# Shaping a helical minibinder against a Haematobacter NlpC/P60 protein

We began with a 91-residue minibinder that laid three helices against its target, an NlpC/P60 domain-containing protein from Haematobacter.

The target sequence: MSAWWADYIGVEYGEEPGKFTCWSLVRQVYADQLGIDLPVYGEIEASDLLRVARAMDAGQASDGWIEVMEPREYDVILMRAPRGNGRVVHVGVVAGGGCLHVEQSTATCLVPLQHFSVAGRIKGFRRKSDEQTGNG

The starting binder: MRRKMTREELIERYLKAHAKLVKRFDKLMKVVGNPNATLEELRRAFKRFYRAYKAMLQVIAEYNGGDPEDVRLGDEEADFNFYLKKFLKNQ

The predicted pose of the binder on its target:
């Protein structure tokens, strides 16, 4: 059970150093585990999830996101508000077959993808193309 | 006791709680997939799963200096009834 995701557990939600927003957690995972520096997609990390979703839906920019149907380790999980409209308002990362994420009311935790707290919110999965990871 | 949990204590307790959550989730999914499962079996499996998730979050809350009793998942019965409706639709 030695898992790369354990080092993130318990880190609180926040924009200050030593805390994560939902996107900055994903960025840290990619930097630490994959050596990939994901863009901030704006000047205020926590407020730019619409830009994150747009970049991932555009797909073929130099950052290389593709939509995938079957989640795989490190895929980004796009989520909508609970019982809200269809807009992306939250993100996580696939870890150990689950969703590693942080929300404002909780700290960083890992839950199964079918968990009631995330399953109805998942809008889709996005995978970073190999051209950014394979030879850096 | 208000002593601060160390990072090592957090990870040990979290991994144990997470393993229990995954086990209870796997059991719940097996009951959901069993056409012969009774409503009582489904409710029991859901309840154990729901409580394991709360317990896992309580470990984190304690690490962060919060009150574990403030951890809220919503209404267990309402959440169960939501899953029950989905289960009946898929039967």
């Amino acid at each position: 059970m030695s898992a790369w995701w354990a080092d993130y557990i318990g880190v609180e939600y926040g924009e200050e150093p030593g805390k994560f927003t939902c996107w900055s957690l994903v960025r840290q995972v990619y930097a630490d585990q994959l050596g990939i520096d994901l863009p901030v997609y704006g000047e205020i990390e926590a407020s730019d999830l619409l830009r994150v979703a747009r970049a991932m839906d555009a797909g073929q920019a130099s950052d290389g996101w593709i939509e995938v149907m079957e989640p795989r380790e490190y895929d980004v999980i796009l989520m909508r508000a609970p019982r809200g409209n269809g807009r992306v308002v939250h993100v996580g990362v696939v870890a150990g077959g689950g969703c590693l994420h942080v929300e404002q009311s909780t700290a960083t935790c890992l839950v199964p993808l079918q968990h009631f707290s995330v399953a109805g919110r998942i809008k889709g999965f996005r995978r970073k193309s190999d051209e950014q990871t394979g030879n850096g | 006791m208000r002593r601060k949990m160390t990072r090592e204590e957090l990870i040990e307790r979290y991994l144990k709680a997470h393993a229990k959550l995954v086990k209870r989730f796997d059991k719940l999914m097996k009951v959901v997939g069993n056409p012969n499962a009774t409503l009582e079996e489904l409710r029991r499996a859901f309840k154990r799963f729901y409580r394991a998730y709360k317990a896992m979050l309580q470990v984190i809350a304690e690490y962060n200096g919060g009150d574990p009793e403030d951890v809220r998942l919503g209404d267990e019965e309402a959440d169960f009834n939501f899953y029950l409706k989905k289960f009946l639709k898929n039967q």

Helix 1 ran from the target's W5 to I9 segment across to L110, P112 and Q114. Helix 2 reached from target G10 and E12, over the strand carrying C109 and V111, to the loop bearing H115 and F116. Helix 3 met that same loop at F116.

Every structure and binding effect described here was computed, and none was measured. In each round, a script made one or more swaps in the best design so far, which we will call the incumbent.

## Round 1: Y14I

Y14I scored far below the starting design. From helix 1, the tyrosine had rested against target W5 and I9 and hydrogen-bonded to the backbone of L110. With isoleucine, the binder could not be placed reliably. A short, branched side chain probably could not fill the space that the ring had occupied.

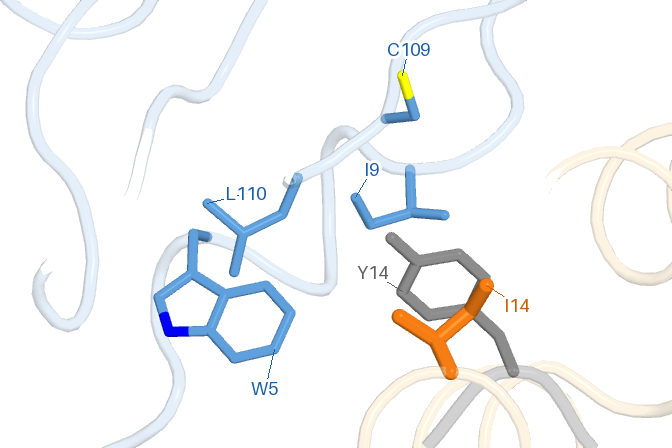
Y14I beside target W5, I9, C109 and L110, with the old side chain in gray, the new one in orange and target residues in blue. These views use one predicted model apiece and draw its polar contacts as dashes; a bond that most other predictions lack is treated as absent in the text.

## Round 2: L21R

With L21R, predicted binding was greatly reduced. This helix 1 leucine had lain against target P112, and the arginine variant had no dependable binding geometry. A proline ring offers a nonpolar surface, so the likely problem was a charge brought in with nothing to pair with.

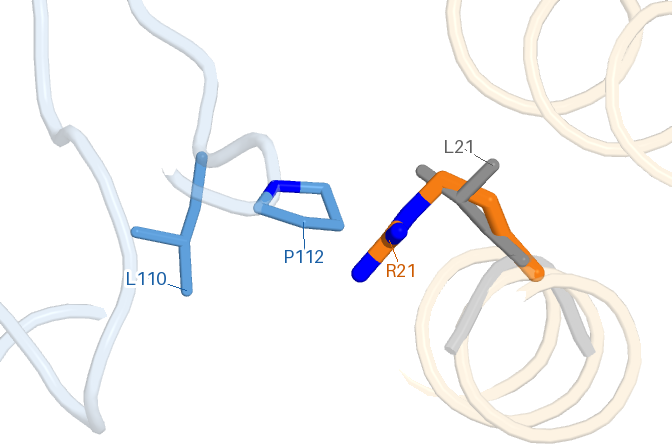
L21R near target L110 and P112, with the variant laid onto the earlier design's pose.

## Round 3: L10R/L57Y

The pair L10R/L57Y scored below the incumbent. Binder L10 in helix 1 had only grazed target I9 and G10, while L57 in helix 2 had sat against target C109. The new complex was too uncertain to read, and the cost could have come from the added charge, the added bulk or both.

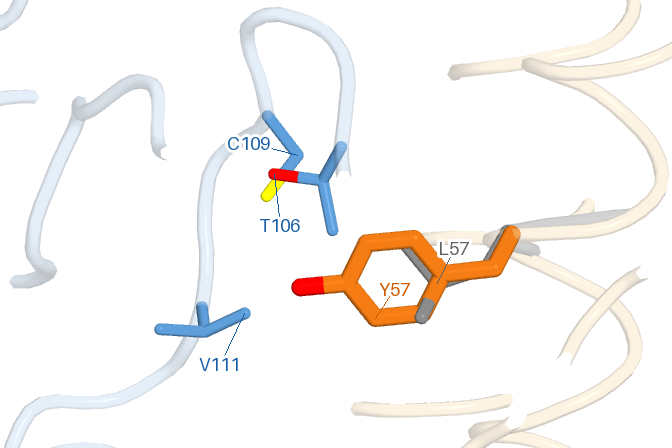
L57Y alongside target T106, C109 and V111.

## Round 4: Y53P

Y53P was predicted to bind more tightly and became the incumbent. The helix 2 tyrosine had covered target V111, H115 and F116; proline touched only H115, and binder L57 lost target C109. Helix 3, however, gained ground: F82 met target F116 and A119, and Y83 hydrogen-bonded to the backbone of Q114. Proline usually strains a helix, but here removing the large ring may have let helix 3 settle closer.

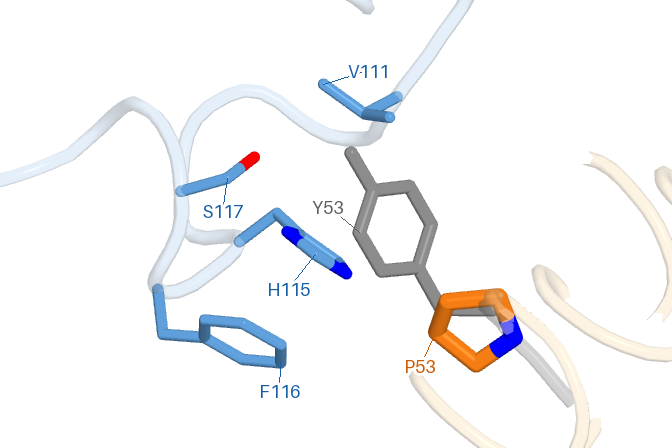
Y53P facing target V111, H115, F116 and S117.

## Round 5: L21M/L57M

Predicted binding was improved by L21M/L57M, and both swaps were carried forward. Binder M21 stayed on target P112. Position 57, by then without a consistent partner, now reached target T106 and C109, and binder F25 picked up target H115. Methionine's long, flexible, nonpolar chain may have suited these surfaces, though neither swap can be credited alone.

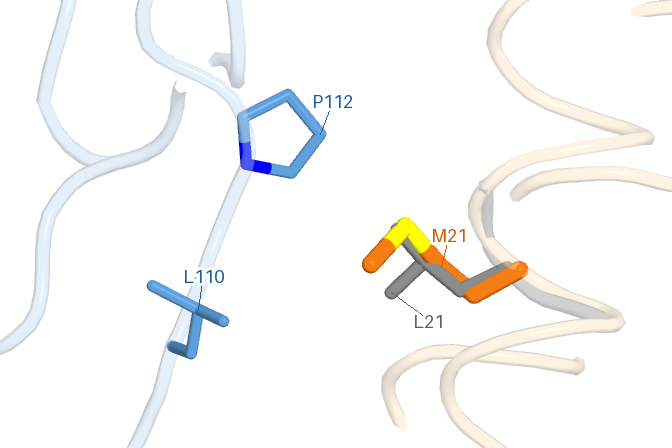
L21M next to target L110 and P112.

## Round 6: L10Q

The predicted effect of L10Q was negative. Like leucine, glutamine only brushed target I9 and G10, but its neighbours shifted. Binder I11, Y14 and F25 lost target A6, W5 and H115, respectively, while binder L15 gained A6 and I60 gained A107. Leucine may have helped to seat helix 1 despite making little direct contact.

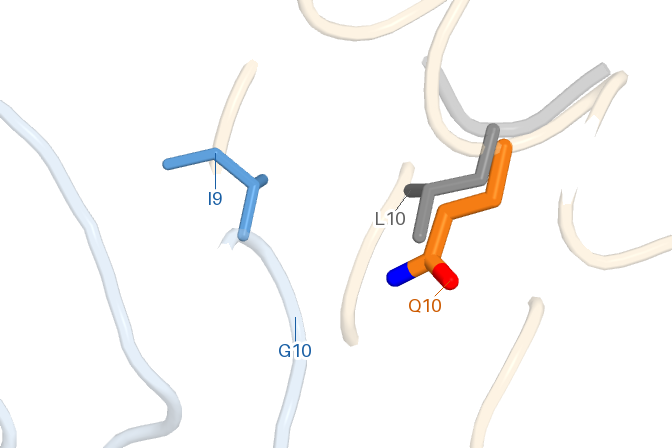
L10Q beside target I9 and G10.

## Round 7: L15D/N34D

L15D/N34D was predicted to be very damaging. In helix 1, L15 had leaned on target W5, which aspartate scarcely reached, and binder F25 also lost target H115. Position 34, in a binder loop, had no lasting target contact in either form. Suspicion therefore fell on the charge beside the tryptophan, although the swaps were not separated.

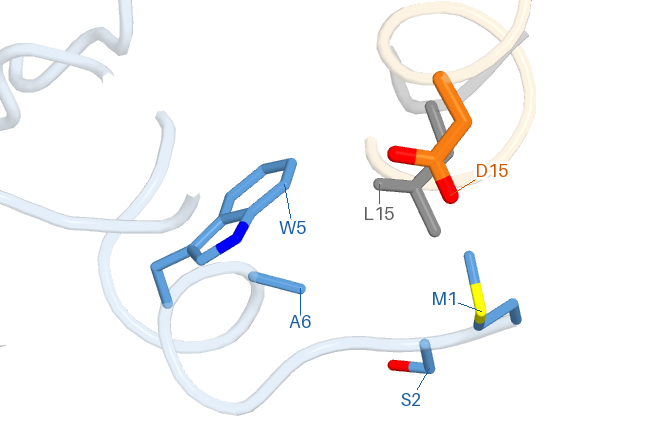
L15D near target M1, S2, W5 and A6.

## Round 8: Y83S

Y83S was predicted to bind much more weakly. The helix 3 tyrosine had pressed against target F116 and hydrogen-bonded to the backbone of Q114 and F116. Serine still touched F116 but made neither bond, presumably because its hydroxyl lacked the reach. Helix 1 also suffered, as H18 lost target W5 and F25 lost target P112 and H115.

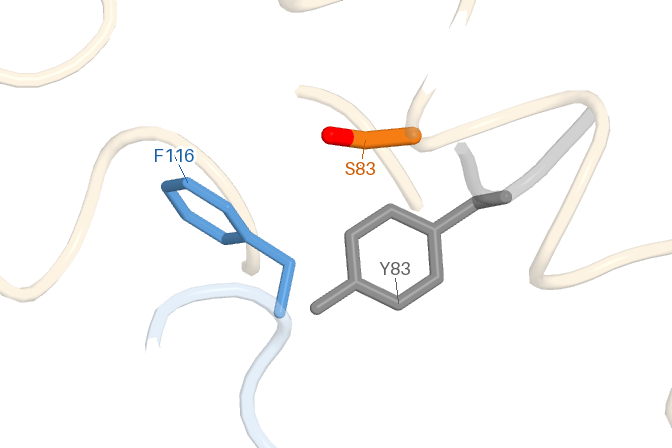
Y83S at target F116, with the old binder laid onto the new pose.

## Round 9: L15F

L15F scored below the incumbent. Phenylalanine kept the leucine's contact with target W5 and added A6, but binder Y14 and H18 both came away from W5. The larger ring seems to have made room for itself at its neighbours' expense, so a local gain did not help the interface as a whole.

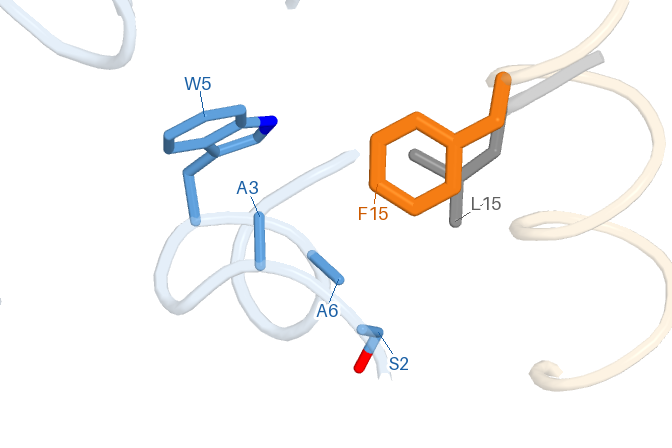
L15F among target S2, A3, W5 and A6.

## Round 10: R7S

Predicted binding was sharply reduced by R7S. Near the start of helix 1, arginine had hydrogen-bonded to the backbone of target A6, D7 and I9, whereas serine held on to nothing. Arginine carries several donors at the tip of a long chain, which probably suited it to the carbonyls at the end of this target helix.

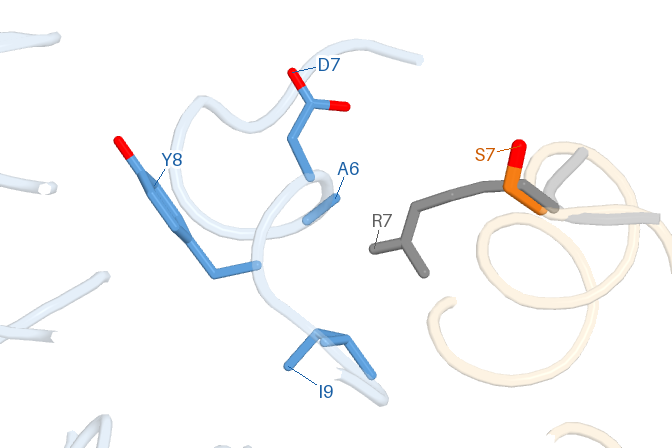
R7S opposite target A6, D7, Y8 and I9.

## Round 11: F25Y

F25Y was predicted to bind more weakly. This helix 1 ring kept target P112 and Q114 but lost H115, and binder I11 lost target A6. A new hydrogen bond from binder K86 to target Q114 did not make up the difference. The added hydroxyl may have nudged the ring out of position.

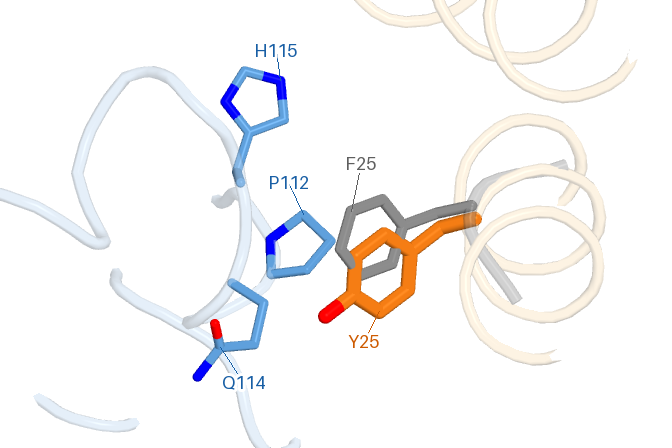
F25Y against target P112, Q114 and H115.

## Round 12: R7W

R7W scored far below the incumbent. Where arginine had gripped the backbone of target A6, D7 and I9, tryptophan left no trustworthy complex to inspect. Taken with the serine result, this suggested that size alone could not replace arginine's flexible reach and hydrogen bonding.

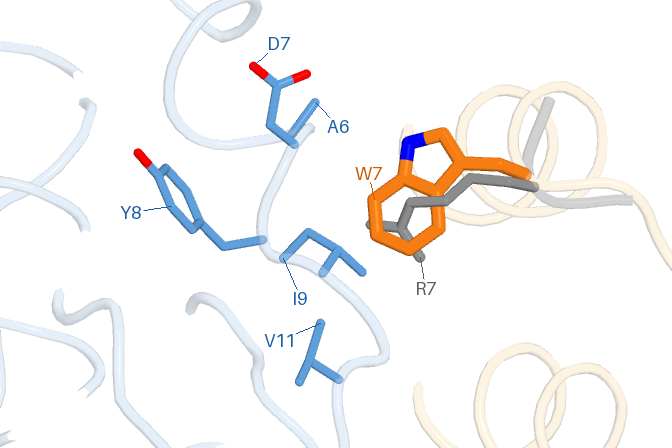
R7W with target A6, D7, Y8, I9 and V11.

## Round 13: Y14F/D79I

Y14F/D79I was predicted to be advantageous, and the pair joined the incumbent. Binder F14 kept target W5, I9 and C109 while giving up the hydrogen bond to L110. In helix 3, isoleucine replaced a charged group against target F116, plausibly a better match for an aromatic face.

Elsewhere, binder I60 took over target C109 from M57, and binder H18 and Y50 lost target W5 and F116, respectively. Set beside Y14I, the result suggested that the ring at position 14 mattered more than its hydroxyl.

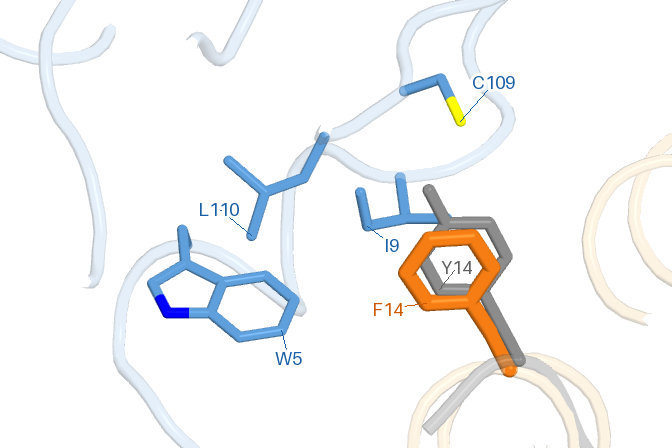
Y14F beside target W5, I9, C109 and L110.

## Round 14: L10A

For L10A, the predicted effect was strongly negative. Leucine had merely skimmed target I9 and G10, yet the alanine variant found no convincing placement. Such light contact does not explain so large a loss; perhaps the leucine's bulk supported the binder's own helices.

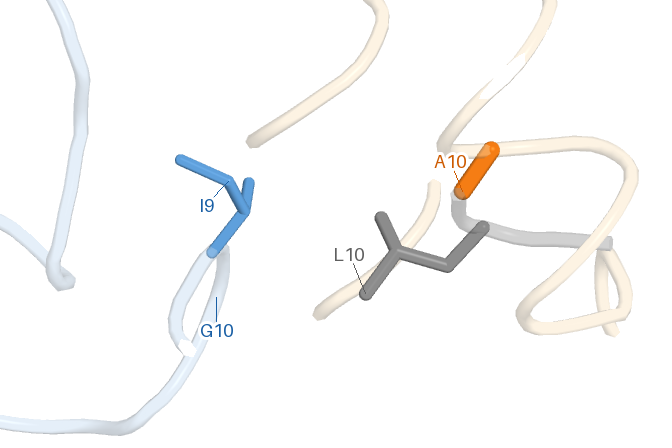
L10A near target I9 and G10.

## Round 15: R7T/N64H

R7T/N64H was predicted to bind far more weakly. Threonine lost the arginine's bonds to the backbone of target A6, D7 and I9. In helix 2, histidine did what asparagine had done, bonding to the backbone of target G10 and touching E12. Position 7 was thus the likelier cause, in line with the earlier single swaps there.

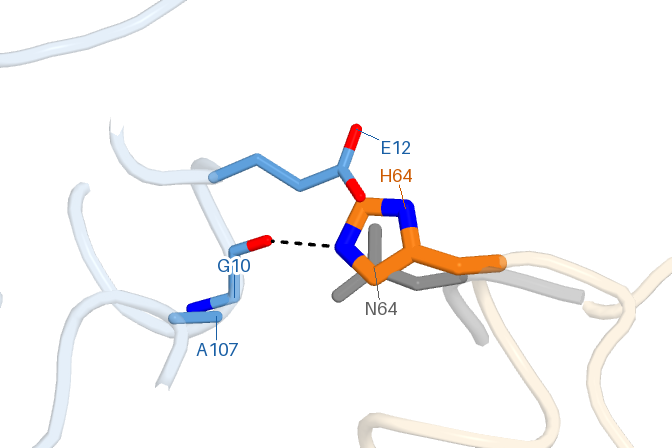
N64H alongside target G10, E12 and A107.

## Round 16: F14V/I79T

With F14V/I79T, the design scored far below the incumbent. Binder F14 had covered target W5, I9 and C109, and I79 had lain against target F116; the variant's position on the target was uncertain. Both swaps removed nonpolar surface, and the loss of the ring echoed Y14I, but their shares could not be told apart.

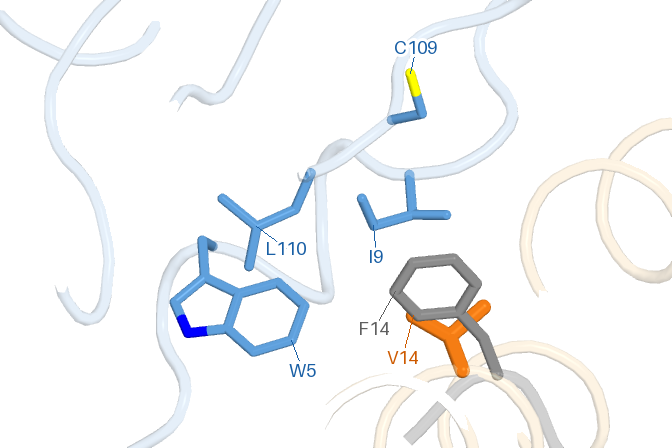
F14V facing target W5, I9, C109 and L110.

## Round 17: I79D

The reversal I79D reduced predicted binding, so isoleucine stayed. Aspartate still touched target F116, and binder Y50 and M57 even regained target F116 and C109, respectively. Because binder F14 was retained, this round isolated a benefit from I79, probably that of setting a hydrocarbon against the target's ring instead of a carboxylate.

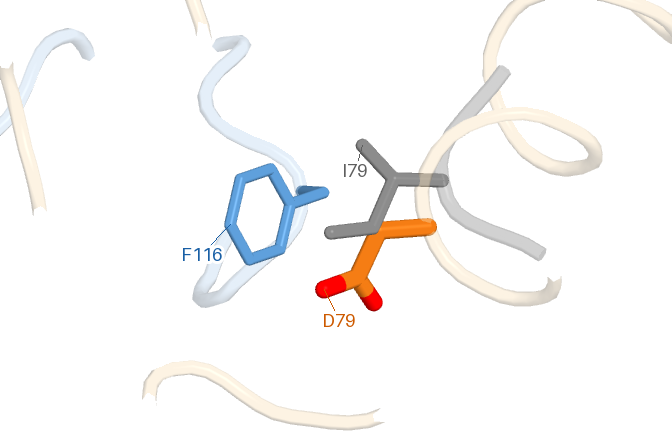
I79D next to target F116.

## Round 18: L10Q/N64L

L10Q/N64L was predicted to be severely damaging. Binder L10 had lightly touched target I9 and G10, and N64 had bonded to the G10 backbone while resting on E12. No reliable complex emerged for the variant. Leucine's side chain cannot form that bond, which may have added to the penalty seen earlier for L10Q alone.

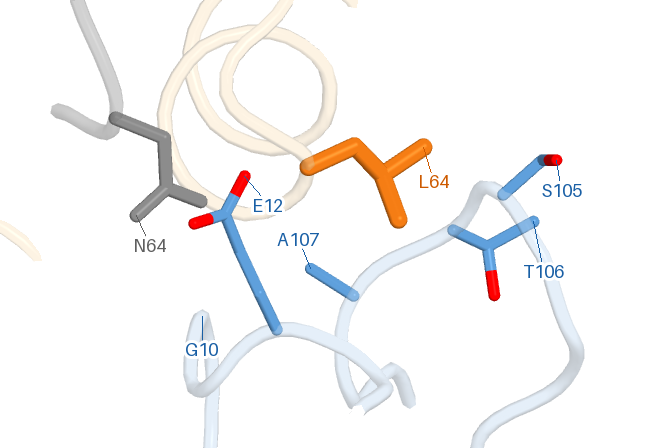
N64L near target G10, E12, S105, T106 and A107, with the variant laid onto the earlier design's pose.

## Round 19: F25H

F25H scored above the incumbent and was kept. Histidine met the same target residues as phenylalanine: P112, Q114 and H115. Meanwhile, binder F14 and I60 lost target C109, and Y83 lost its bond to the target's Q114 backbone. These contacts do not explain the gain, though a smaller, polar ring may have suited this partly polar loop.

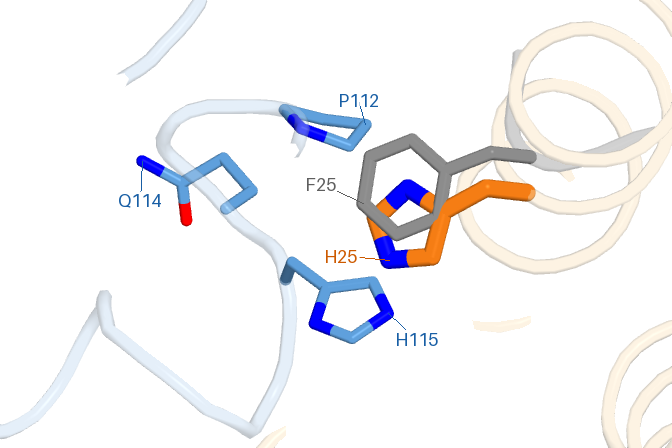
F25H against target P112, Q114 and H115.

## The final design

The best design overall carried Y14F/L21M/F25H/Y53P/L57M/D79I. It scored far above the starting binder, and its interface was predicted with confidence.

Its sequence: MRRKMTREELIERFLKAHAKMVKRHDKLMKVVGNPNATLEELRRAFKRFYRAPKAMMQVIAEYNGGDPEDVRLGDEEAIFNFYLKKFLKNQ

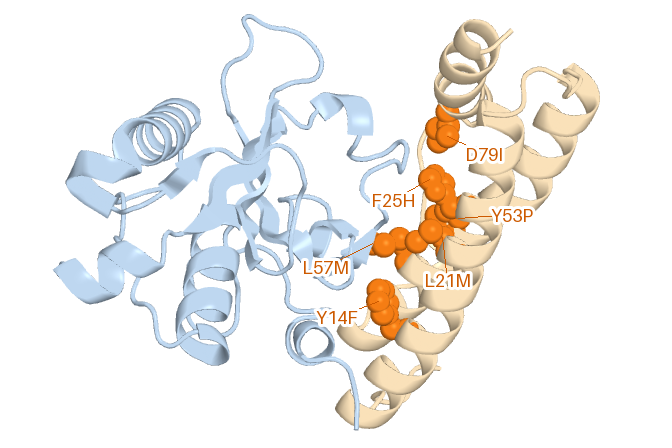
The whole final complex, with the target in pale blue, the binder in pale orange and the side chains that differ from the start as orange spheres.

## What this target wants from a binder

The predictions favored side chains able to reach the target's backbone. The clearest cases were binder R7, bonding to target A6, D7 and I9, and binder Y83, bonding to and resting on target F116. A hydrogen-bonding residue at binder position 64, facing target G10, also looked useful, although it was never changed alone.

Between those anchors, the predictions favored well-fitted nonpolar groups: an aromatic ring at binder position 14 against target W5 and I9, leucine at 15 beside W5, and leucine at 10 despite its slight contact. Methionines at binder positions 21 and 57, ending up by target P112 and T106, were favored as a pair.

Around target F116, the preferred arrangement was a hydrophobic cluster of binder F49, I79, F82 and Y83, with proline rather than tyrosine at nearby position 53. At binder position 25, facing the target's P112 to H115 stretch, histidine was favored over phenylalanine, and phenylalanine over tyrosine.

The predictions argued against replacing binder R7 or L10, removing the ring at 14 or 83, and putting phenylalanine at 15. They also disfavored charge against the target's nonpolar surfaces, as with arginine at binder position 21, aspartate at 79 and probably aspartate at 15.